# Binding a basic strand edge on an AbiEi domain

An exposed β-strand edge offers backbone hydrogen bonds, but a partner must also fit the side chains around it. On this target, an AbiEi antitoxin C-terminal domain-containing protein from Actinomycetes, those side chains mix small nonpolar groups with polar ones and long, positively charged arginines.

Target sequence: MENSRLEQRLAGLSATFTTAQARQALLSPRDLASLVSAGEIDELSRGVYRRADAPETAYADLLAVCTRAPRAVVCGESALALHELIDDIPSAVHIAVPRGSRRPTISYPPNVVAQYAAKTFSLGIEQFEAAPGETIPMYSPARSVVDAMRHRSRIGETLALSALGRYLRRNGRDGVSELQDIARELGALSVVRPAVEAVLA

Starting minibinder, 79 residues: MPPSMTVTKRDDGAFLIEGENADGERLWAAVPAPSAALPAAEPRAISEEAMERTIREEFVPLGIEVPDSVPDQIEDALR

In silico complex, binder last:
């Protein structure tokens, strides 16, 4: 049957997928339009779809961005908020791409894209479970704090130091070592070390 | 010399803000158009405020200078 064939092809995809991934699973744009009209999938943003029967998630915006831009990593205020290192809820999704990359073409949700140095781009990347069985790349708590200190003129010194303080209280001595190792790799030890000493004084 | 910041409207209706500071650090931001499903009384004013807020909160603190032409660029994009 026509619907059984479409359902079999759809079942071969991740719960969140792009038009390109759908094409590789032999789902045409016309098929996608039919599945949307039938309520079988939802369009999260242009060219990004999620199965209607997939578990609900608070992180649909993150899934839409990271599915569209698979080489991007959740960073900055978005990563700090997800790690509960700040209380602010950012109004846009913050992602990083390696310096020299093309800008990801993402018109929705609201997003801010920064370029990070290619040599250290992968340092501290973790996987965040945005929905059951679906992960997205995000910088670790330690990397996110070091980046906040590196960019403290933008994020605000008070917010960066508050995130550092919360990180240190949560992670103790092992956290100091990890933070300083990442800071050394990023060439940020001269900024991070005095701040750690000041917070712990 | 290219401007430190530009504002354009994409074909899909989203507004693209991009900029670069003196250190060569680049930033891109996408600001969606207001949803047609929830018509706003002043959709132009909502979009203008969102772009201005994004510039103020994301670009200016990164040291990206706002050219004198940006208000005109915003007006052109809202047209």

The binder's third strand pairs with the target's backbone at Asn111 and Val113, while its first helix lies against target Arg154. All structures and binding effects described here are inferred by computation, and none is measured. Each step applies one or more swaps to the best design so far and is compared with it.

## Step 1: W28S

W28S ranks lower, so the starting design stays. Binder Trp28, on the third strand, packs against target Arg103, Val113 and Gln115 and pairs with the Val113 backbone. The serine variant has no reliable bound arrangement. Serine could make the same backbone bond, so the missing indole surface is the likely cause.

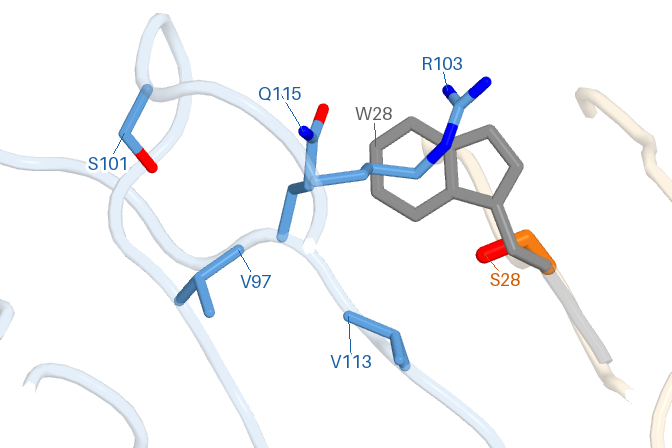
W28S, with the old side chain in gray, the new one in orange, and target Val97, Ser101, Arg103, Val113 and Gln115 in blue. The close-ups each come from a single predicted structure, whose polar contacts are dashed; the text follows the consensus of the predictions, so the two can differ.

## Step 2: R26Q

With R26Q, predicted affinity increases, and the swap is carried forward. Arg26, on the binder's third strand, only grazes the target. Glutamine packs against target Gln115 and hydrogen-bonds to it, while binder Trp28 gains contact with target Arg102 and Pro104. A neutral amide plausibly suits this arginine-rich neighborhood better than another positive charge.

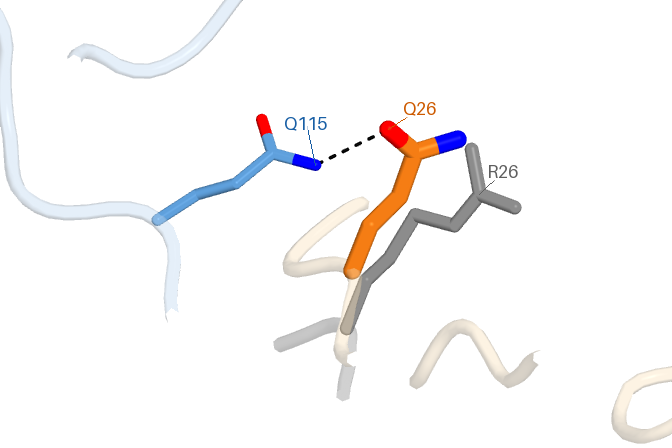
R26Q beside target Gln115.

## Step 3: D12E

D12E is computed to be strongly unfavorable and is not kept. Asp12, in a binder loop, hydrogen-bonds to target Ser107. The longer glutamate retains that bond, packs against Ser107 and target Arg46, and forms a salt bridge with the arginine. Binder Trp28 loses contact with target Arg102, but the contacts do not readily explain so large a drop.

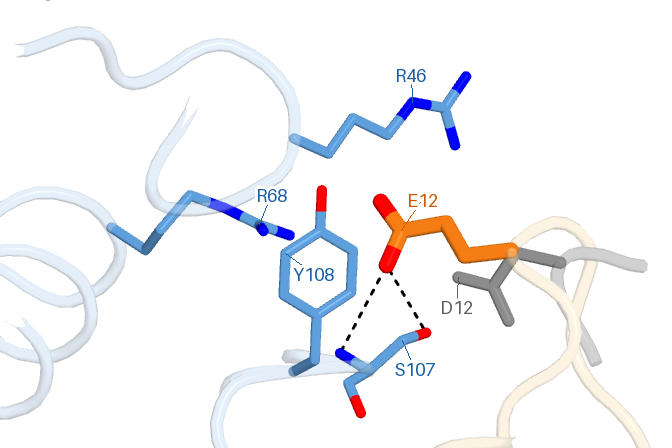
D12E with target Arg46, Arg68, Ser107 and Tyr108.

## Step 4: L16D+A30Y

The modelled interaction gets much weaker with L16D+A30Y, and both swaps are dropped. Binder Leu16, on the second strand, rests against target Arg103, and binder Ala30, on the third, pairs with the backbone of target Asn111. The variant cannot be placed confidently. Lost nonpolar packing or crowding by tyrosine could be responsible.

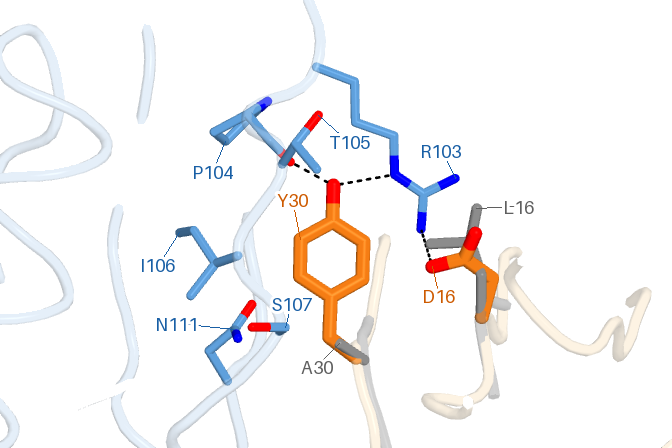
L16D+A30Y near target Arg103, Pro104, Ser107 and Asn111.

## Step 5: L27V+R53L

L27V+R53L ranks far lower and is set aside. Leu27, on the binder's pairing strand, covers target Val112 and Ala114, whereas Arg53, in its first helix, has no lasting target contact. No dependable complex emerges. Shortening the leucine is the more direct suspect, although this step cannot separate the swaps.

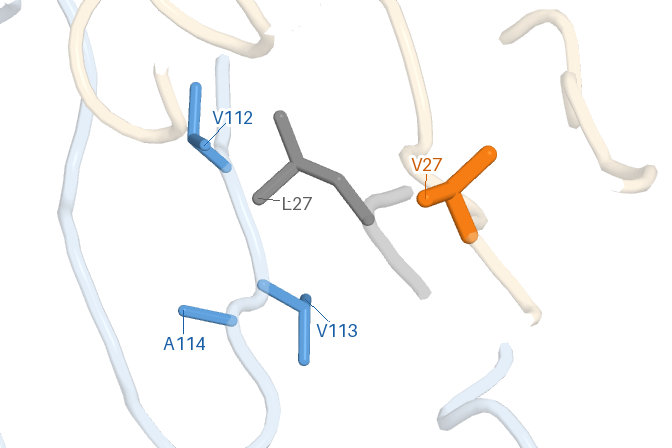
L27V laid onto the earlier design's pose, with target Val112, Val113 and Ala114.

## Step 6: E52L+E58V

Predicted affinity decreases sharply with E52L+E58V, so neither swap stays. Both sit in the binder's first helix, where Glu52 makes no steady target contact. Binder Glu58 forms a salt bridge with target Arg154, hydrogen-bonds to target His94 and touches target Val112. The variant's placement is uncertain. Valine would relieve repulsion from target Glu77, but losing the polar bonds may cost more, and E52L may also contribute.

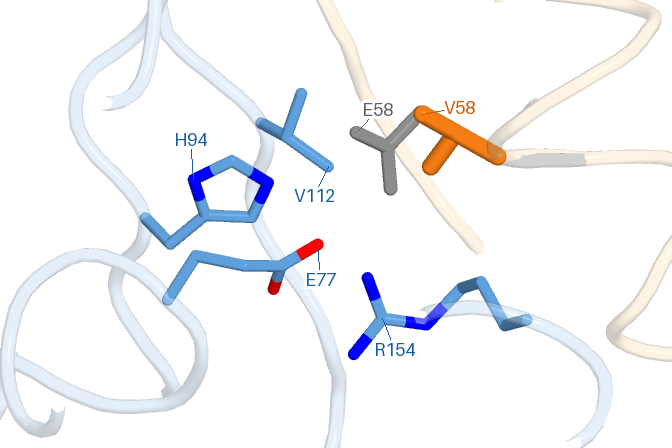
E58V laid onto the earlier design's pose, with target Glu77, His94, Val112 and Arg154.

## Step 7: Q26S

Q26S is predicted to diminish binding greatly, and glutamine is retained. Binder Gln26 bonds to and lies against target Gln115, while the serine variant finds no clear binding position. Serine is also polar, but probably too short to supply the same bond and packing.

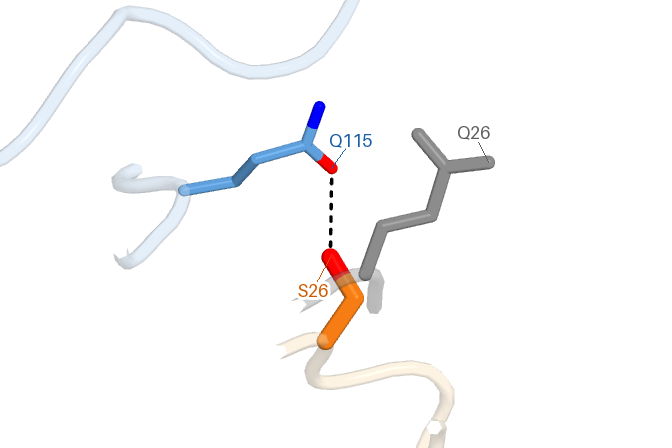
Q26S beside target Gln115.

## Step 8: A29V

A29V ranks far below the best design so far and is discarded. Ala29, on the binder's pairing strand, only brushes target Asn111 and Val112. With valine, the complex is poorly defined. Light contact need not mean spare room, and a branched side chain may crowd the interface or the binder's own fold.

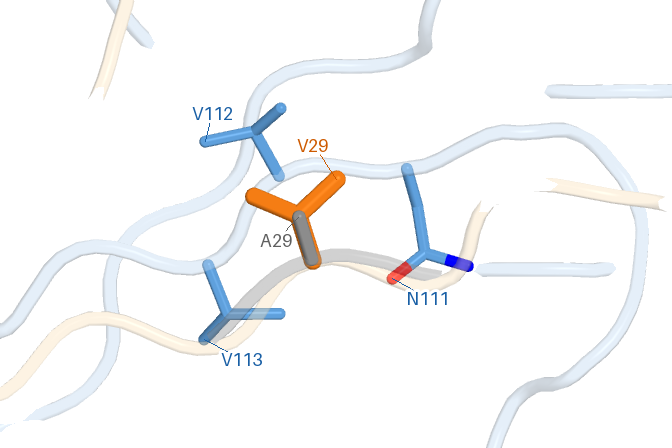
A29V laid onto the earlier design's pose, with target Asn111, Val112 and Val113.

## Step 9: L27V

On its own, L27V is computed to be highly unfavorable, so leucine stays. The packing of binder Leu27 against target Val112 and Ala114 gives way to an unresolved complex. Valine is shorter and branches nearer the backbone, which suggests that reach and shape matter here. This swap alone could account for step 5.

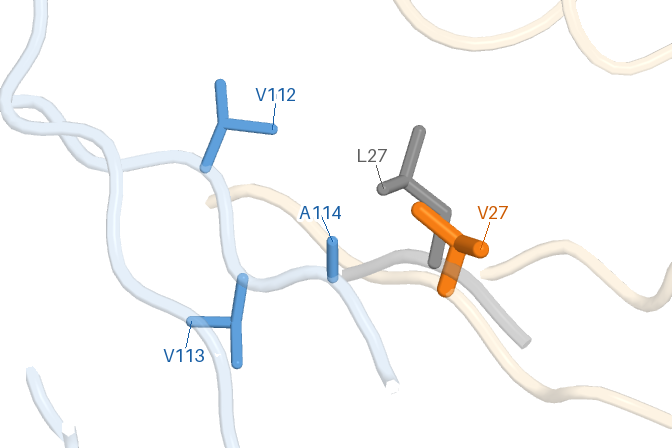
L27V superimposed on the earlier design's pose, beside target Val112, Val113 and Ala114.

## Step 10: E57K+P61I

With E57K+P61I, the modelled interaction gets far weaker, and the pair is rejected. In the binder's first helix, Glu57 lightly touches target Arg154 and Pro61 packs against it. The variant has no trustworthy placement. Lysine may repel the arginine, or replacing proline may reshape the helix, but neither effect is isolated.

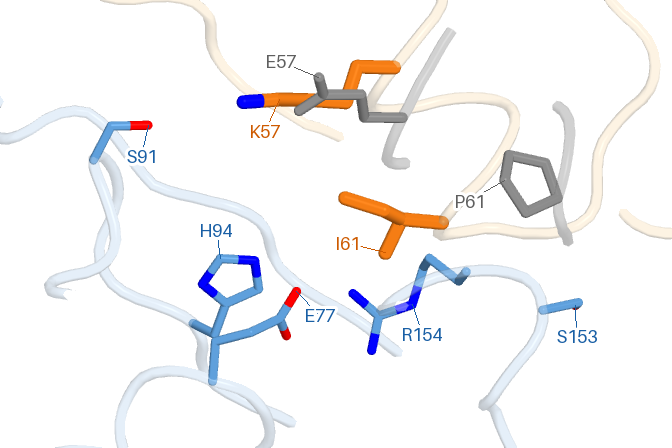
E57K+P61I laid onto the earlier design's pose, with target Glu77, His94, Ser153 and Arg154.

## Step 11: R53Y

R53Y is predicted to diminish binding severely and is not adopted. Binder Arg53 has no persistent target contact, yet tyrosine at this helix position leaves the binding mode uncertain. The interface contacts do not explain the result.

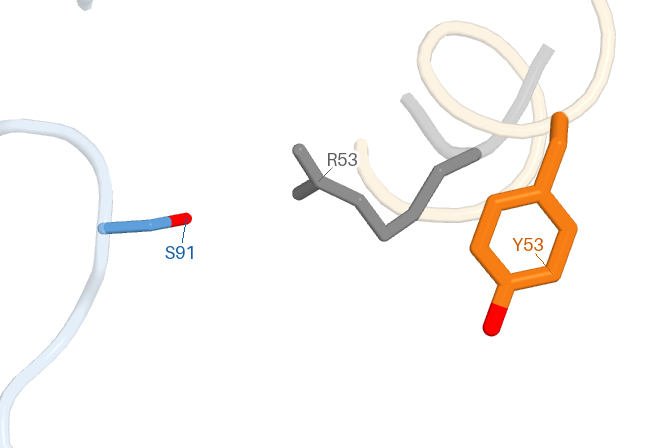
R53Y laid onto the earlier design's pose, with target Ser91.

## Step 12: A14Q+A30L

A14Q+A30L ranks much lower, and both alanines remain. Binder Ala14, on the second strand, sits against target Ser107, and binder Ala30 bonds to the backbone of target Asn111. No convincing complex is obtained with the larger side chains. Either could crowd the target loop around Ser107.

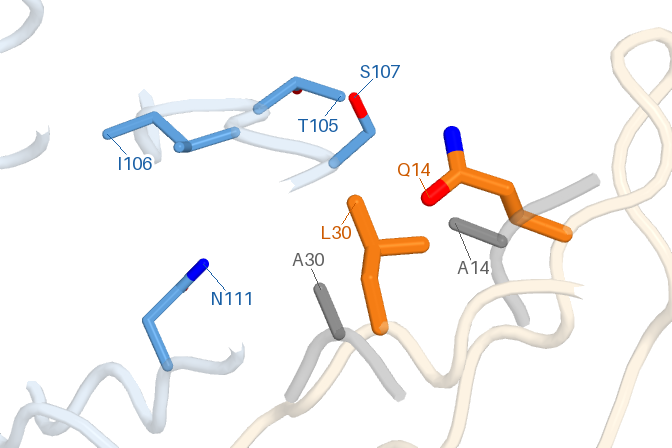
A14Q+A30L near target Thr105, Ile106, Ser107 and Asn111.

## Step 13: A29F

Predicted affinity decreases steeply with A29F, which is dropped. Binder Ala29 makes only glancing contact with target Asn111 and Val112, and phenylalanine yields no settled arrangement. Together with A29V, this suggests that the position has little room for a larger nonpolar group.

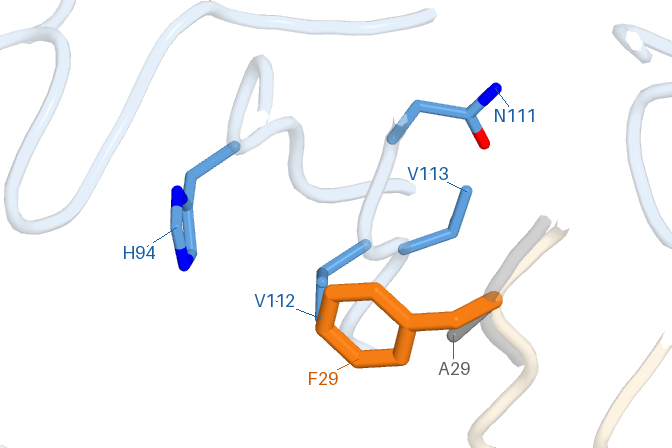
A29F laid onto the earlier design's pose, with target His94, Asn111, Val112 and Val113.

## Step 14: W28A

W28A is computed to be very unfavorable, so tryptophan is kept. In the best design so far, binder Trp28 spans target Arg102, Arg103, Pro104, Val113 and Gln115. The alanine variant cannot be positioned reliably. As with serine, a small side chain presumably cannot replace a broad ring that suits both arginine and nonpolar surfaces.

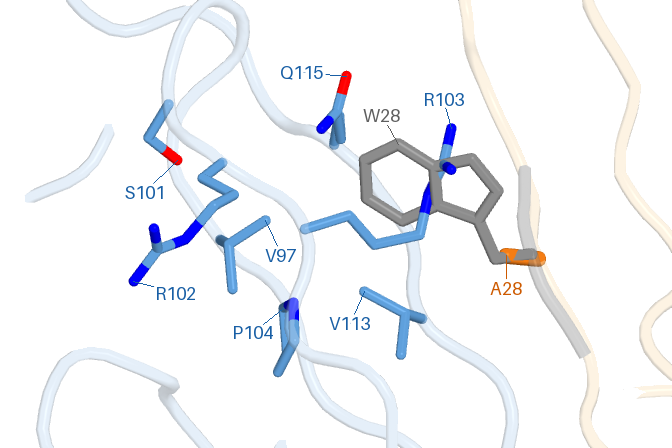
W28A with target Arg102, Arg103, Pro104, Val113 and Gln115.

## Step 15: G24D+A30T

G24D+A30T is predicted to boost binding, and both swaps are carried forward. On the binder's third strand, Asp24 keeps glycine's backbone hydrogen bond to target Arg99. Binder Thr30 keeps the pairing with target Asn111 and adds packing against target Ser107, although binder Arg10 loses its hydrogen bond to that serine. Aspartate may complement the nearby positive charge, and threonine is compact and well suited to strands. Neither swap can be credited alone.

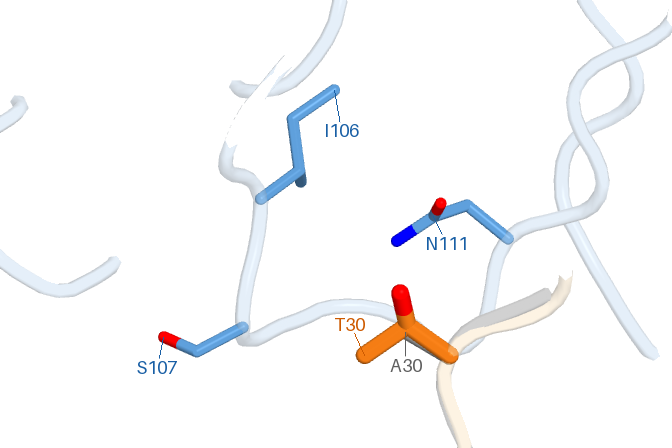
A30T with target Ile106, Ser107 and Asn111.

## Step 16: D12E

Applied to the design carrying G24D+A30T, D12E ranks higher and is kept. Binder Asp12 now only skims target Arg46 and Ser107, whereas glutamate packs against both and forms a salt bridge with Arg46. That bridge also appears in step 3, so it cannot by itself explain the reversal. The intervening swaps may alter how the loop sits, making the extra reach useful.

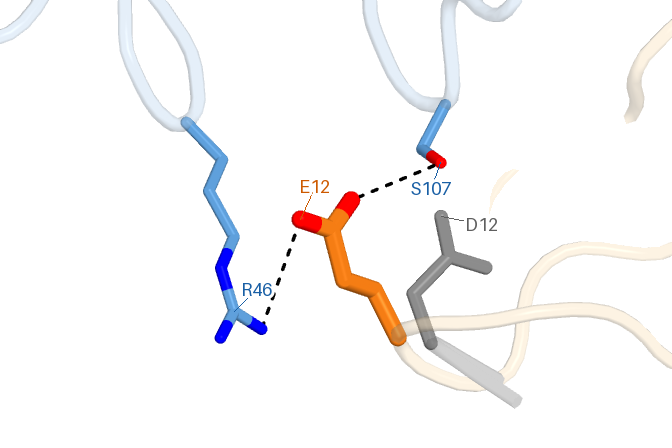
D12E with target Arg46 and Ser107.

## R26Q+G24D+A30T+D12E

The design from step 16 is the best overall. It ranks far higher than the start, and its interface is predicted with confidence.

Final sequence: MPPSMTVTKRDEGAFLIEGENADDEQLWATVPAPSAALPAAEPRAISEEAMERTIREEFVPLGIEVPDSVPDQIEDALR

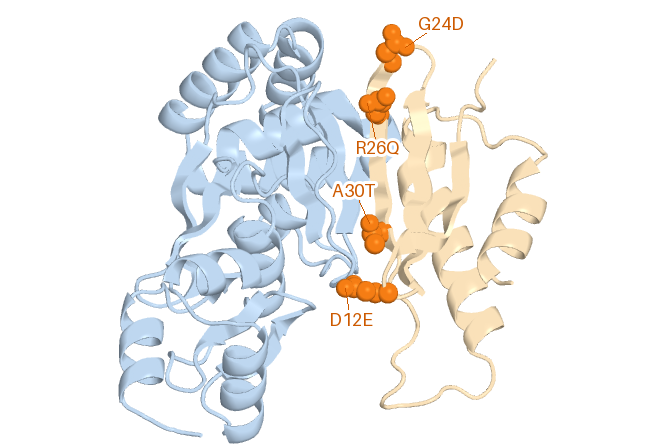
The whole final complex, with the target in pale blue, the binder in pale orange and the side chains that differ from the start as orange spheres.

## What this target wants from a binder

The predictions favor a binder strand paired with target Asn111 and Val113. That strand carries a broad aromatic at Trp28, a nonpolar side chain with the reach of Leu27, and a neutral amide at Gln26 facing target Gln115. Binder Asp24 and Thr30 are favored as a pair. Around the strand, binder Glu58 forms a salt bridge with target Arg154, against which binder Pro61 and Leu62 pack. Binder Glu12 reaches target Arg46, but is favored only once G24D+A30T is present.

The predictions disfavor small replacements at binder positions 26 and 28, valine at 27, larger nonpolar groups at 29 and tyrosine at 53. Paired swaps also caution, less decisively, against bulk at 14 and 30, an acid at 16, and removing the helix's glutamates or proline. A swap's predicted value can depend on the rest of the binder, even when its local chemistry looks attractive.